The target was mouse Resistin-like alpha.

Target sequence: DETIEIIVENKVKELLANPANYPSTVTKTLSCTSVKTMNRWASCPAGMTATGCACGFACGSWEIQSGDTCNCLCLLVDWTTARCCQLS

Starting minibinder sequence: SDPEIEALIAAIQAEDDPARIYDLVVELRRVAEERGRSFFLSQRVAVDEDGNEWNILTIDIDGVVYEFRKLARAN

A model of the two together, with the target as the first chain:
């Protein structure tokens, strides 16, 4: 006679022996690149998100519009660099 | 006490055209560096207590700090 404990233990072993019952391992890679323009706007390529901006002429004020576009807000800006990343 | 530096500081203070301000700041940096002085520049946008947006330009030459405030957007 099998006890309930043995039945459960055997079922657990059966489930664990089947790879279909394991969570899939999906490795995501963060890929980043920089986009530089010679004005106050820099936009990331399609599918990428701007994670930060750098602004020329020592400008420390910027914003990210639409999730993908850097806008350097200072009076005097000669270049903008967007740091663009995607998880894939 | 450098008259050329002080003249450039005064010109930047009086100027409203961003392109002309840019050229004046570049010239000021050139003059300061030619004379072996340190030159540090920073810019930021700040909002005052009335909601007005200001462009703040700060220039440090040998530890003497000059600040220029130019209105960007009135509330």
């Amino acid at each position: 006679d099998e006890t309930i404990e043995i039945i459960v233990e055997n079922k657990v072993k059966e489930l664990l022996a089947n790879p279909a019952n394991y969570p899939s391992t999906v490795t995501k890679t963060l890929s980043c690149t920089s986009v530089k323009t010679m004005n106050r706007w820099a936009s990331c390529p399609a599918g990428m998100t701007a994670t930060g901006c750098a602004c020329g002429f020592a400008c420390g004020s910027w914003e990210i519009q639409s999730g993908d576009t850097c806008n350097c807000l200072c009076l005097l800006v000669d270049w903008t660099t967007a740091r663009c990343c995607q998880l894939s | 006490s450098d008259p050329e530096i002080e003249a450039l500081i005064a010109a930047i203070q009086a100027e409203d055209d961003p392109a002309r301000i840019y050229d004046l700041v570049v010239e000021l940096r050139r003059v300061a560096e030619e004379r072996g002085r340190s030159f540090f520049l920073s810019q930021r946008v700040a909002v005052d207590e009335d909601g007005n947006e200001w462009n703040i330009l700060t220039i440090d030459i040998d530890g003497v700090v000059y600040e220029f405030r130019k209105l960007a957007r009135a509330n």

All structures and binding outcomes were predicted computationally, and none was measured.

## Mutant 1: N55Q

Here N55Q was examined. It diminished predicted binding to the target. In the starting binder, N55 on strand 2 lay against target L75 and hydrogen-bonded to its backbone. Glutamine carries the same amide one methylene farther out, which may have spoiled that fit, but no reliable pose was obtained to check this. The starting design remained the parent sequence.

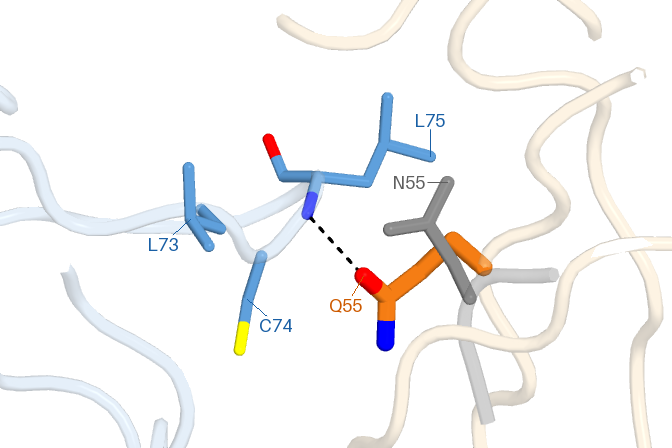
N55Q beside target L73, C74 and L75, with the old side chain in gray, the new one in orange and target residues in blue. Dashes in these pictures mark polar contacts in a single prediction; the text goes by what most predictions agree on, which may be fewer bonds.

## Mutant 2: Q43F

Following Q43F, the target was predicted to be bound far worse than by the parent sequence. Binder Q43, on strand 1, had hydrogen-bonded to the backbone of target F57 and L76, paired its own backbone with target A58 and G60, and contacted target C59, C74 and L76. The mutant could not be placed confidently, plausibly because a phenyl ring cannot satisfy the polar backbone of these loops.

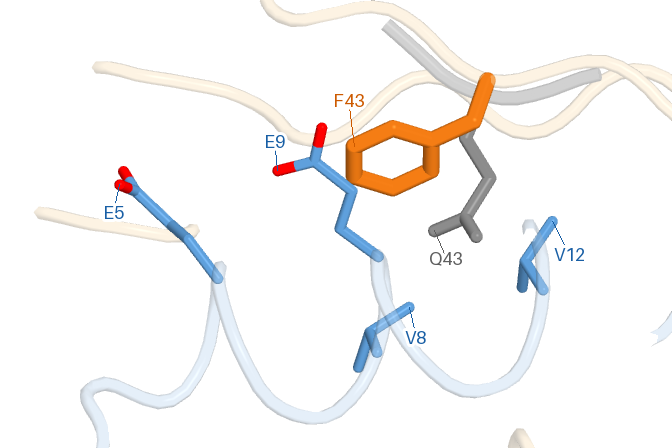
Q43F with target E5, V8, E9 and V12, the old binder superimposed on the new pose.

## Mutant 3: Y22K/N55H

In the Y22K/N55H variant, predicted recognition of the target was slightly improved over the parent sequence. On binder helix 2, Y22 had contacted target F57, L76 and D78 and hydrogen-bonded to the last, whereas K22 touched only target F57. Binder H55 preserved the packing and backbone hydrogen bond at target L75 and also reached target C74.

Elsewhere, target L75 gained a contact from binder I21 and a backbone hydrogen bond with binder Q43, but lost its packing against binder K70. This pair alone could not show which mutation helped, and both were carried forward.

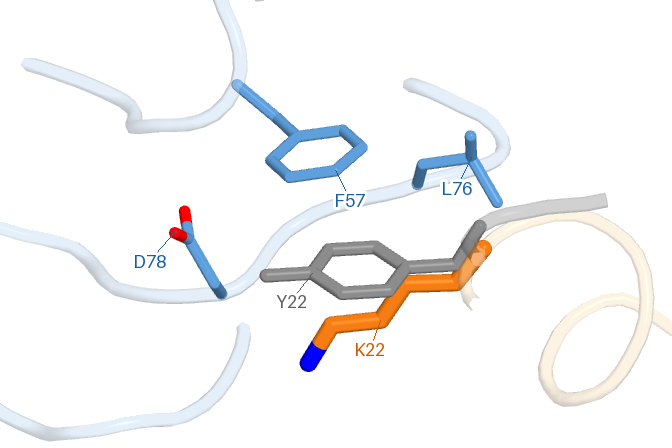
Y22K with target F57, L76 and D78.

## Mutant 4: R37L/I56V

Here R37L/I56V was examined. The pair reduced predicted binding and was not retained. Neither binder position, 37 in a loop or 56 on strand 2, made sustained contact with the target before or after. Nevertheless, binder Q43 lost its backbone pairing with target A58 and G60, and binder K70 replaced binder I21 as a partner of target L75. An indirect shift in the binder's shape or seating may have been responsible.

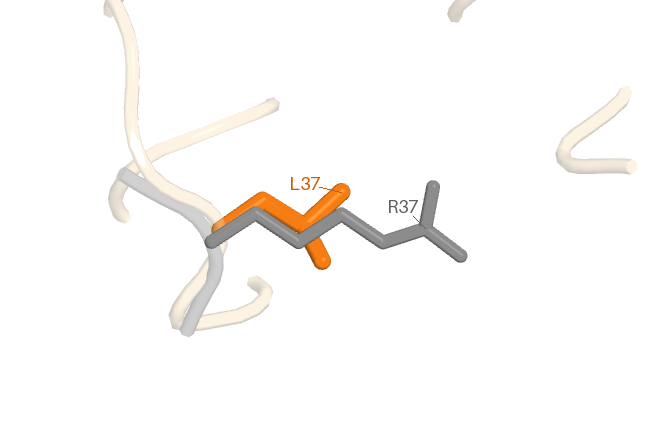
R37L, with no target residue near enough to be drawn.

## Mutant 5: L57I

Following L57I, the target was predicted to be bound better than by the parent sequence. On binder strand 2, L57 had only grazed target L76, whereas I57 packed against it. Moving the branch to the β-carbon probably gave a closer hydrophobic fit at the same side-chain volume. The gain came despite loss of the hydrogen bond between binder Q43 and the backbone of target L75. L57I joined the parent sequence.

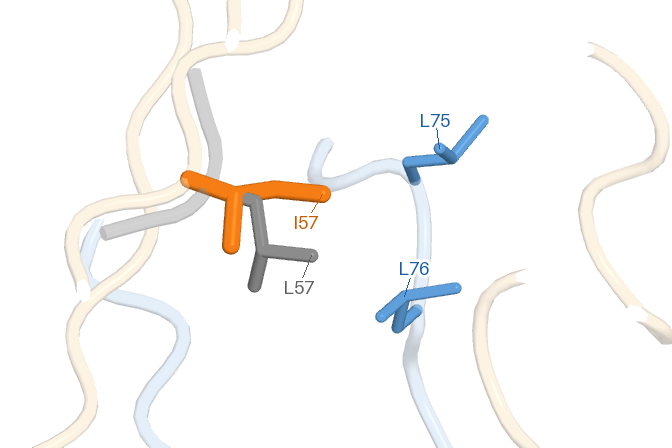
L57I with target L75 and L76.

## Mutant 6: H55L

In the H55L variant, modelled recognition of the target was poorer than in the parent sequence. Leucine still contacted target C74 and L75 and added target L76, but gave up the hydrogen bond to the target L75 backbone. Binder K22 also formed a salt bridge with target D78, and binder A72 met target L75. These additions apparently did not compensate for losing histidine's polarity or its flat ring, and H55 was kept.

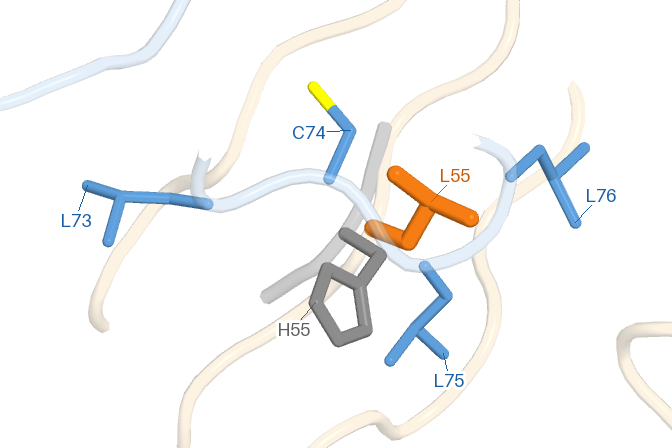
H55L with target L73, C74, L75 and L76.

## Mutant 7: L41M/S42M

Here L41M/S42M was examined. Predicted binding was essentially unaffected. On binder strand 1, L41 had rested on target F57 and A58, while M41 retained only the former. Position 42 brushed target A58 as either serine or methionine, and binder V25 shifted from target F57 to target L76. This hydrophobic patch seemed to tolerate modest rearrangement, and the parent sequence was left unchanged.

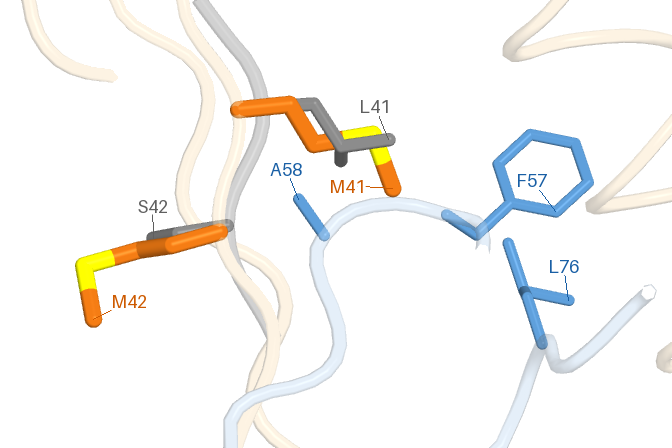
L41M/S42M with target F57, A58 and L76.

## Mutant 8: S42E/I56V

Following S42E/I56V, the target was predicted to be bound about as well as by the parent sequence. Binder position 42 stayed in marginal contact with target A58 despite its new charge, and position 56 still had no stable target partner. Neither mutation was adopted. The tolerance of I56V here pointed to R37L as the likelier liability in mutant 4, although neither was tested alone.

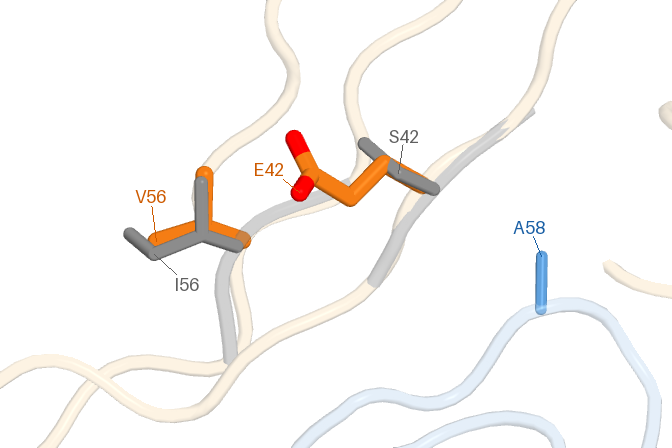
S42E/I56V with target A58.

## Mutant 9: H55N

In the H55N variant, predicted recognition was weaker than in the parent sequence. Like histidine, the restored asparagine contacted target C74 and L75 and hydrogen-bonded to the latter's backbone, while binder K22 gained a contact with target D78. The contacts therefore did not explain the decline. Histidine, which was retained, may have offered a better packing surface through its ring.

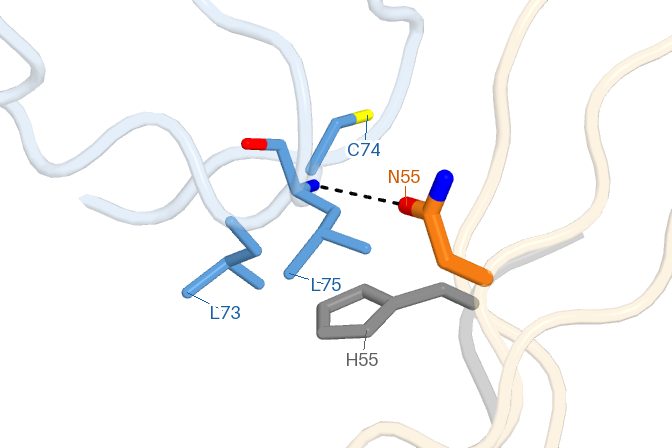
H55N with target L73, C74 and L75.

## Mutant 10: H55F

Here H55F was examined. It enhanced predicted binding to the target. Phenylalanine maintained the packing against target C74 and L75 without histidine's hydrogen bond, so that bond was dispensable. Since leucine and asparagine had both fallen short of histidine, a flat aromatic face probably mattered more here than hydrophobicity or hydrogen bonding alone. F55 was carried forward.

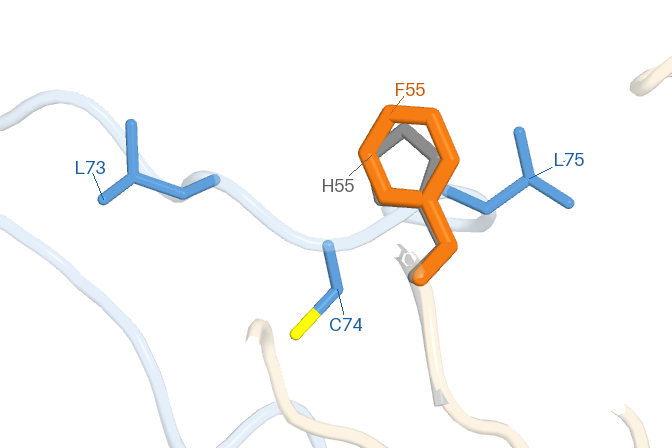
H55F with target L73, C74 and L75.

## Mutant 11: I57L

Following I57L, the target was predicted to be bound less well than by the parent sequence. The reversion removed the contact between binder position 57 and target L76. Target L75 regained a contact from binder I21 and a backbone hydrogen bond with binder Q43, apparently without making up the loss. Isoleucine was thus preferred with either histidine or phenylalanine at binder position 55, and it stayed.

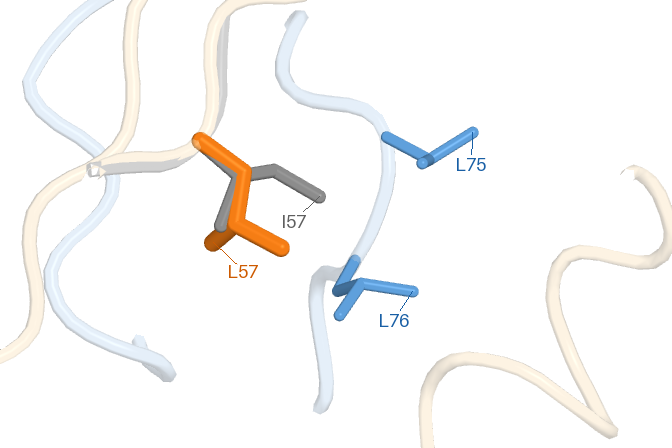
I57L with target L75 and L76.

## Mutant 12: Q43I

In the Q43I variant, computed recognition of the target was far poorer than in the parent sequence. No dependable binding pose emerged. Isoleucine is β-branched and nonpolar, so its side chain could not reproduce glutamine's hydrogen bonds to the backbone of target F57 and L76, a likely reason for the decline.

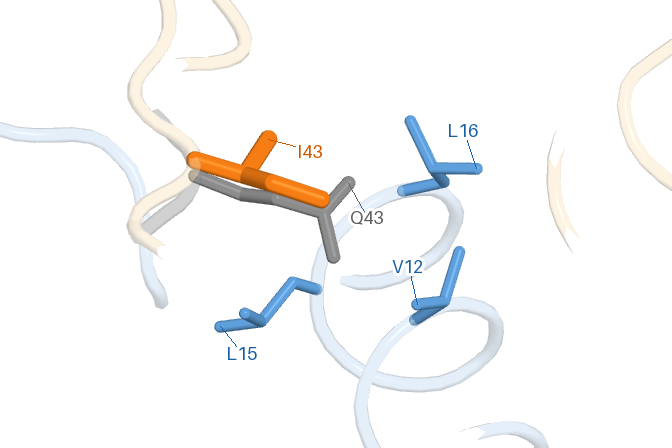
Q43I with target V12, L15 and L16, the old binder superimposed on the new pose.

## Mutant 13: Q43N

Here Q43N was examined. It greatly diminished predicted binding. Asparagine preserved the hydrogen bonds to the backbone of target F57 and L76, the backbone pairing with target A58 and G60, and the contacts with target C59 and C74. Only the packing against target L76 disappeared. An amide alone thus seemed insufficient, and glutamine's extra methylene may have allowed good hydrogen-bond geometry and close packing at once.

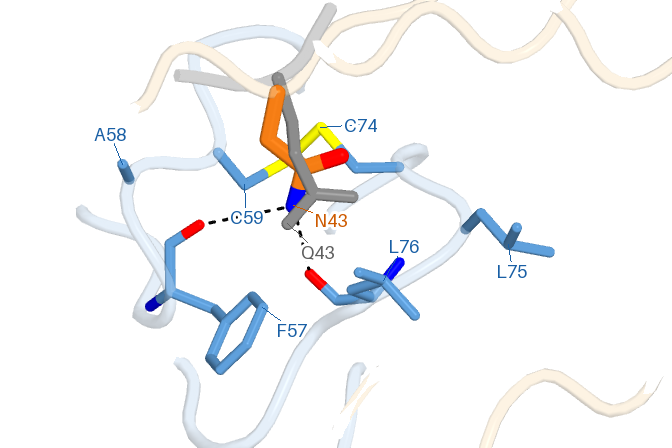
Q43N with target F57, A58, C59, C74, L75 and L76.

## Mutant 14: K22R/Q43N

Following K22R/Q43N, the target was predicted to be bound much more weakly than by the parent sequence. Binder R22 contacted target F57 as lysine had, and binder N43 again kept its hydrogen bonds but no longer packed against target L76. Binder I21 moved from target L76 to target L75, and binder V25 and V26 lost touch with target F57. Q43N alone had sufficed for a large decline, and arginine did not rescue it.

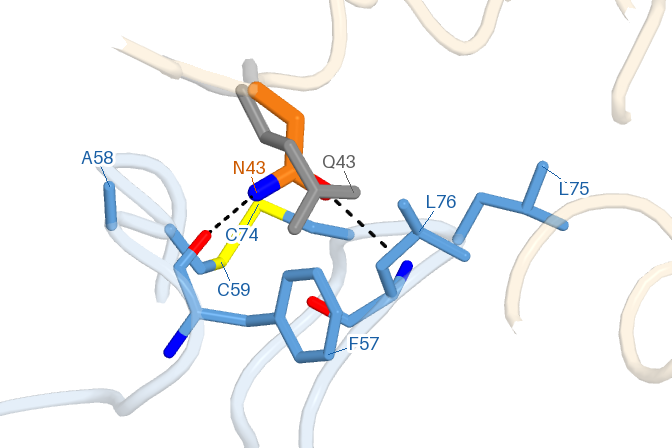
Q43N in the double mutant, with target F57, A58, C59, C74, L75 and L76.

## Mutant 15: V45A

In the V45A variant, predicted recognition was roughly equal to that of the parent sequence. At this strand 1 position, alanine lost valine's packing against target S61 but kept both the backbone hydrogen bond to that residue and the contact with target L73. A bond made by the binder's backbone needs no particular side chain, which may explain the tolerance. V45 was retained.

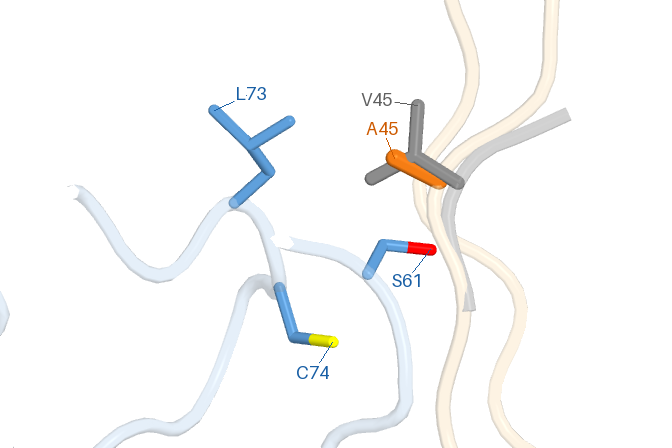
V45A with target S61, L73 and C74.

## Mutant 16: L41Y/K70L

Here L41Y/K70L was examined. The pair sharply reduced predicted binding. Binder L41 had lain against target F57 and A58, whereas K70, on binder strand 3, had only skimmed target L75. The mutant's placement was too uncertain to assign contacts. Tyrosine may have crowded a site that accepted leucine and methionine, but its effect could not be separated from that of K70L.

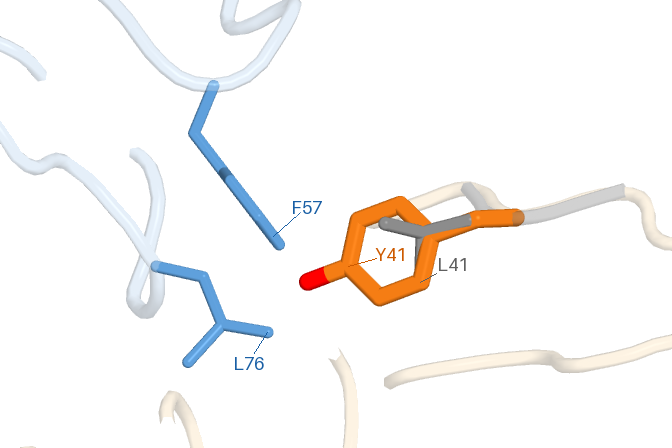
L41Y with target F57 and L76, the old binder superimposed on the new pose.

## Mutant 17: Q43Y/F55T

Following Q43Y/F55T, the target was predicted to be bound far less well than by the parent sequence. The mutations removed both the glutamine that bridged the target loops and the ring that lay against target C74 and L75, and no trustworthy pose resulted. Earlier single mutants suggested that either loss could have contributed.

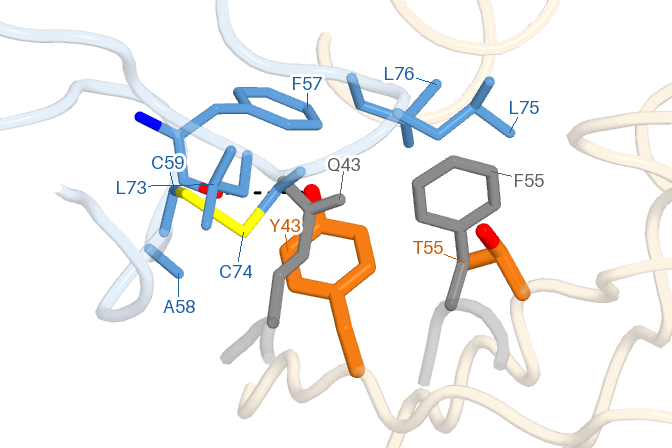
Q43Y/F55T with target F57, A58, C59, L73, C74, L75 and L76.

## Mutant 18: Q43T

In the Q43T variant, predicted recognition was much poorer than in the parent sequence. The complex could not be modelled with confidence. Threonine can form hydrogen bonds, but its short, branched side chain probably could not span the backbones of target F57 and L76 as glutamine had. Q43 was kept.

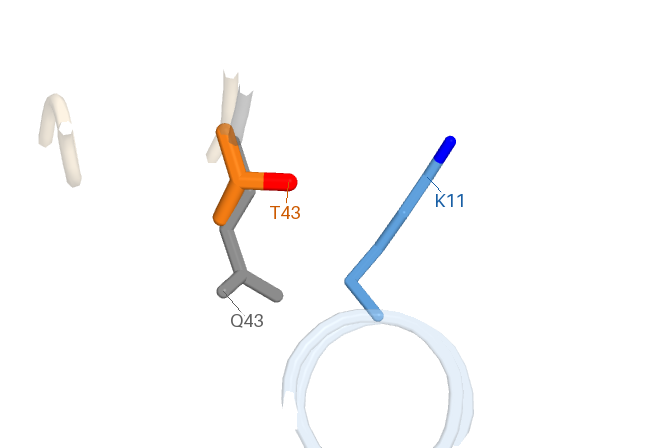
Q43T with target K11, the old binder superimposed on the new pose.

## Final design and target preferences

The best design was mutant 10, which differed from the start by Y22K/N55F/L57I. Its predicted binding was far better than that of the starting binder, and its interface was modelled with moderate confidence.

Final sequence: SDPEIEALIAAIQAEDDPARIKDLVVELRRVAEERGRSFFLSQRVAVDEDGNEWFIITIDIDGVVYEFRKLARAN

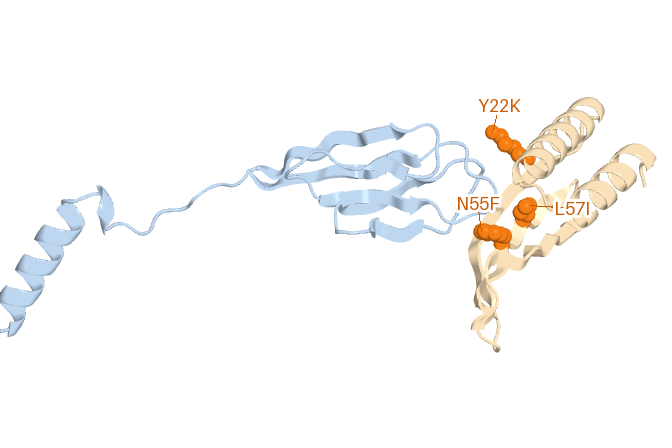
The whole final complex, with the target in pale blue, the binder in pale orange and side chains that differ from the start as orange spheres.

The predictions favored a binder that met the target loops at F57–S61 and L73–L76 with a polar anchor surrounded by hydrophobic packing. The anchor was glutamine at binder position 43, apparently for both its amide and its reach. On strand 2, the preferred residues were an aromatic at position 55, best of all phenylalanine, against target C74 and L75, and isoleucine at position 57 against target L76.

Binder P18 and I21 added packing against target L75 and L76, respectively, while binder K22, V25, V26 and L41 covered target F57, although none of these was mutated alone. Binder position 45 hydrogen-bonded to target S61 through its backbone and accepted alanine, and L41M/S42M and S42E/I56V were likewise tolerated without gain.

The predictions strongly disfavored every tested replacement of binder Q43, even asparagine, as well as the L41Y/K70L pair. They also argued against the non-aromatic residues tried at binder position 55, leucine at position 57, and R37L/I56V, despite that pair's lack of sustained target contact. Overall, side-chain shape at a few positions appeared to matter more than simply adding contacts.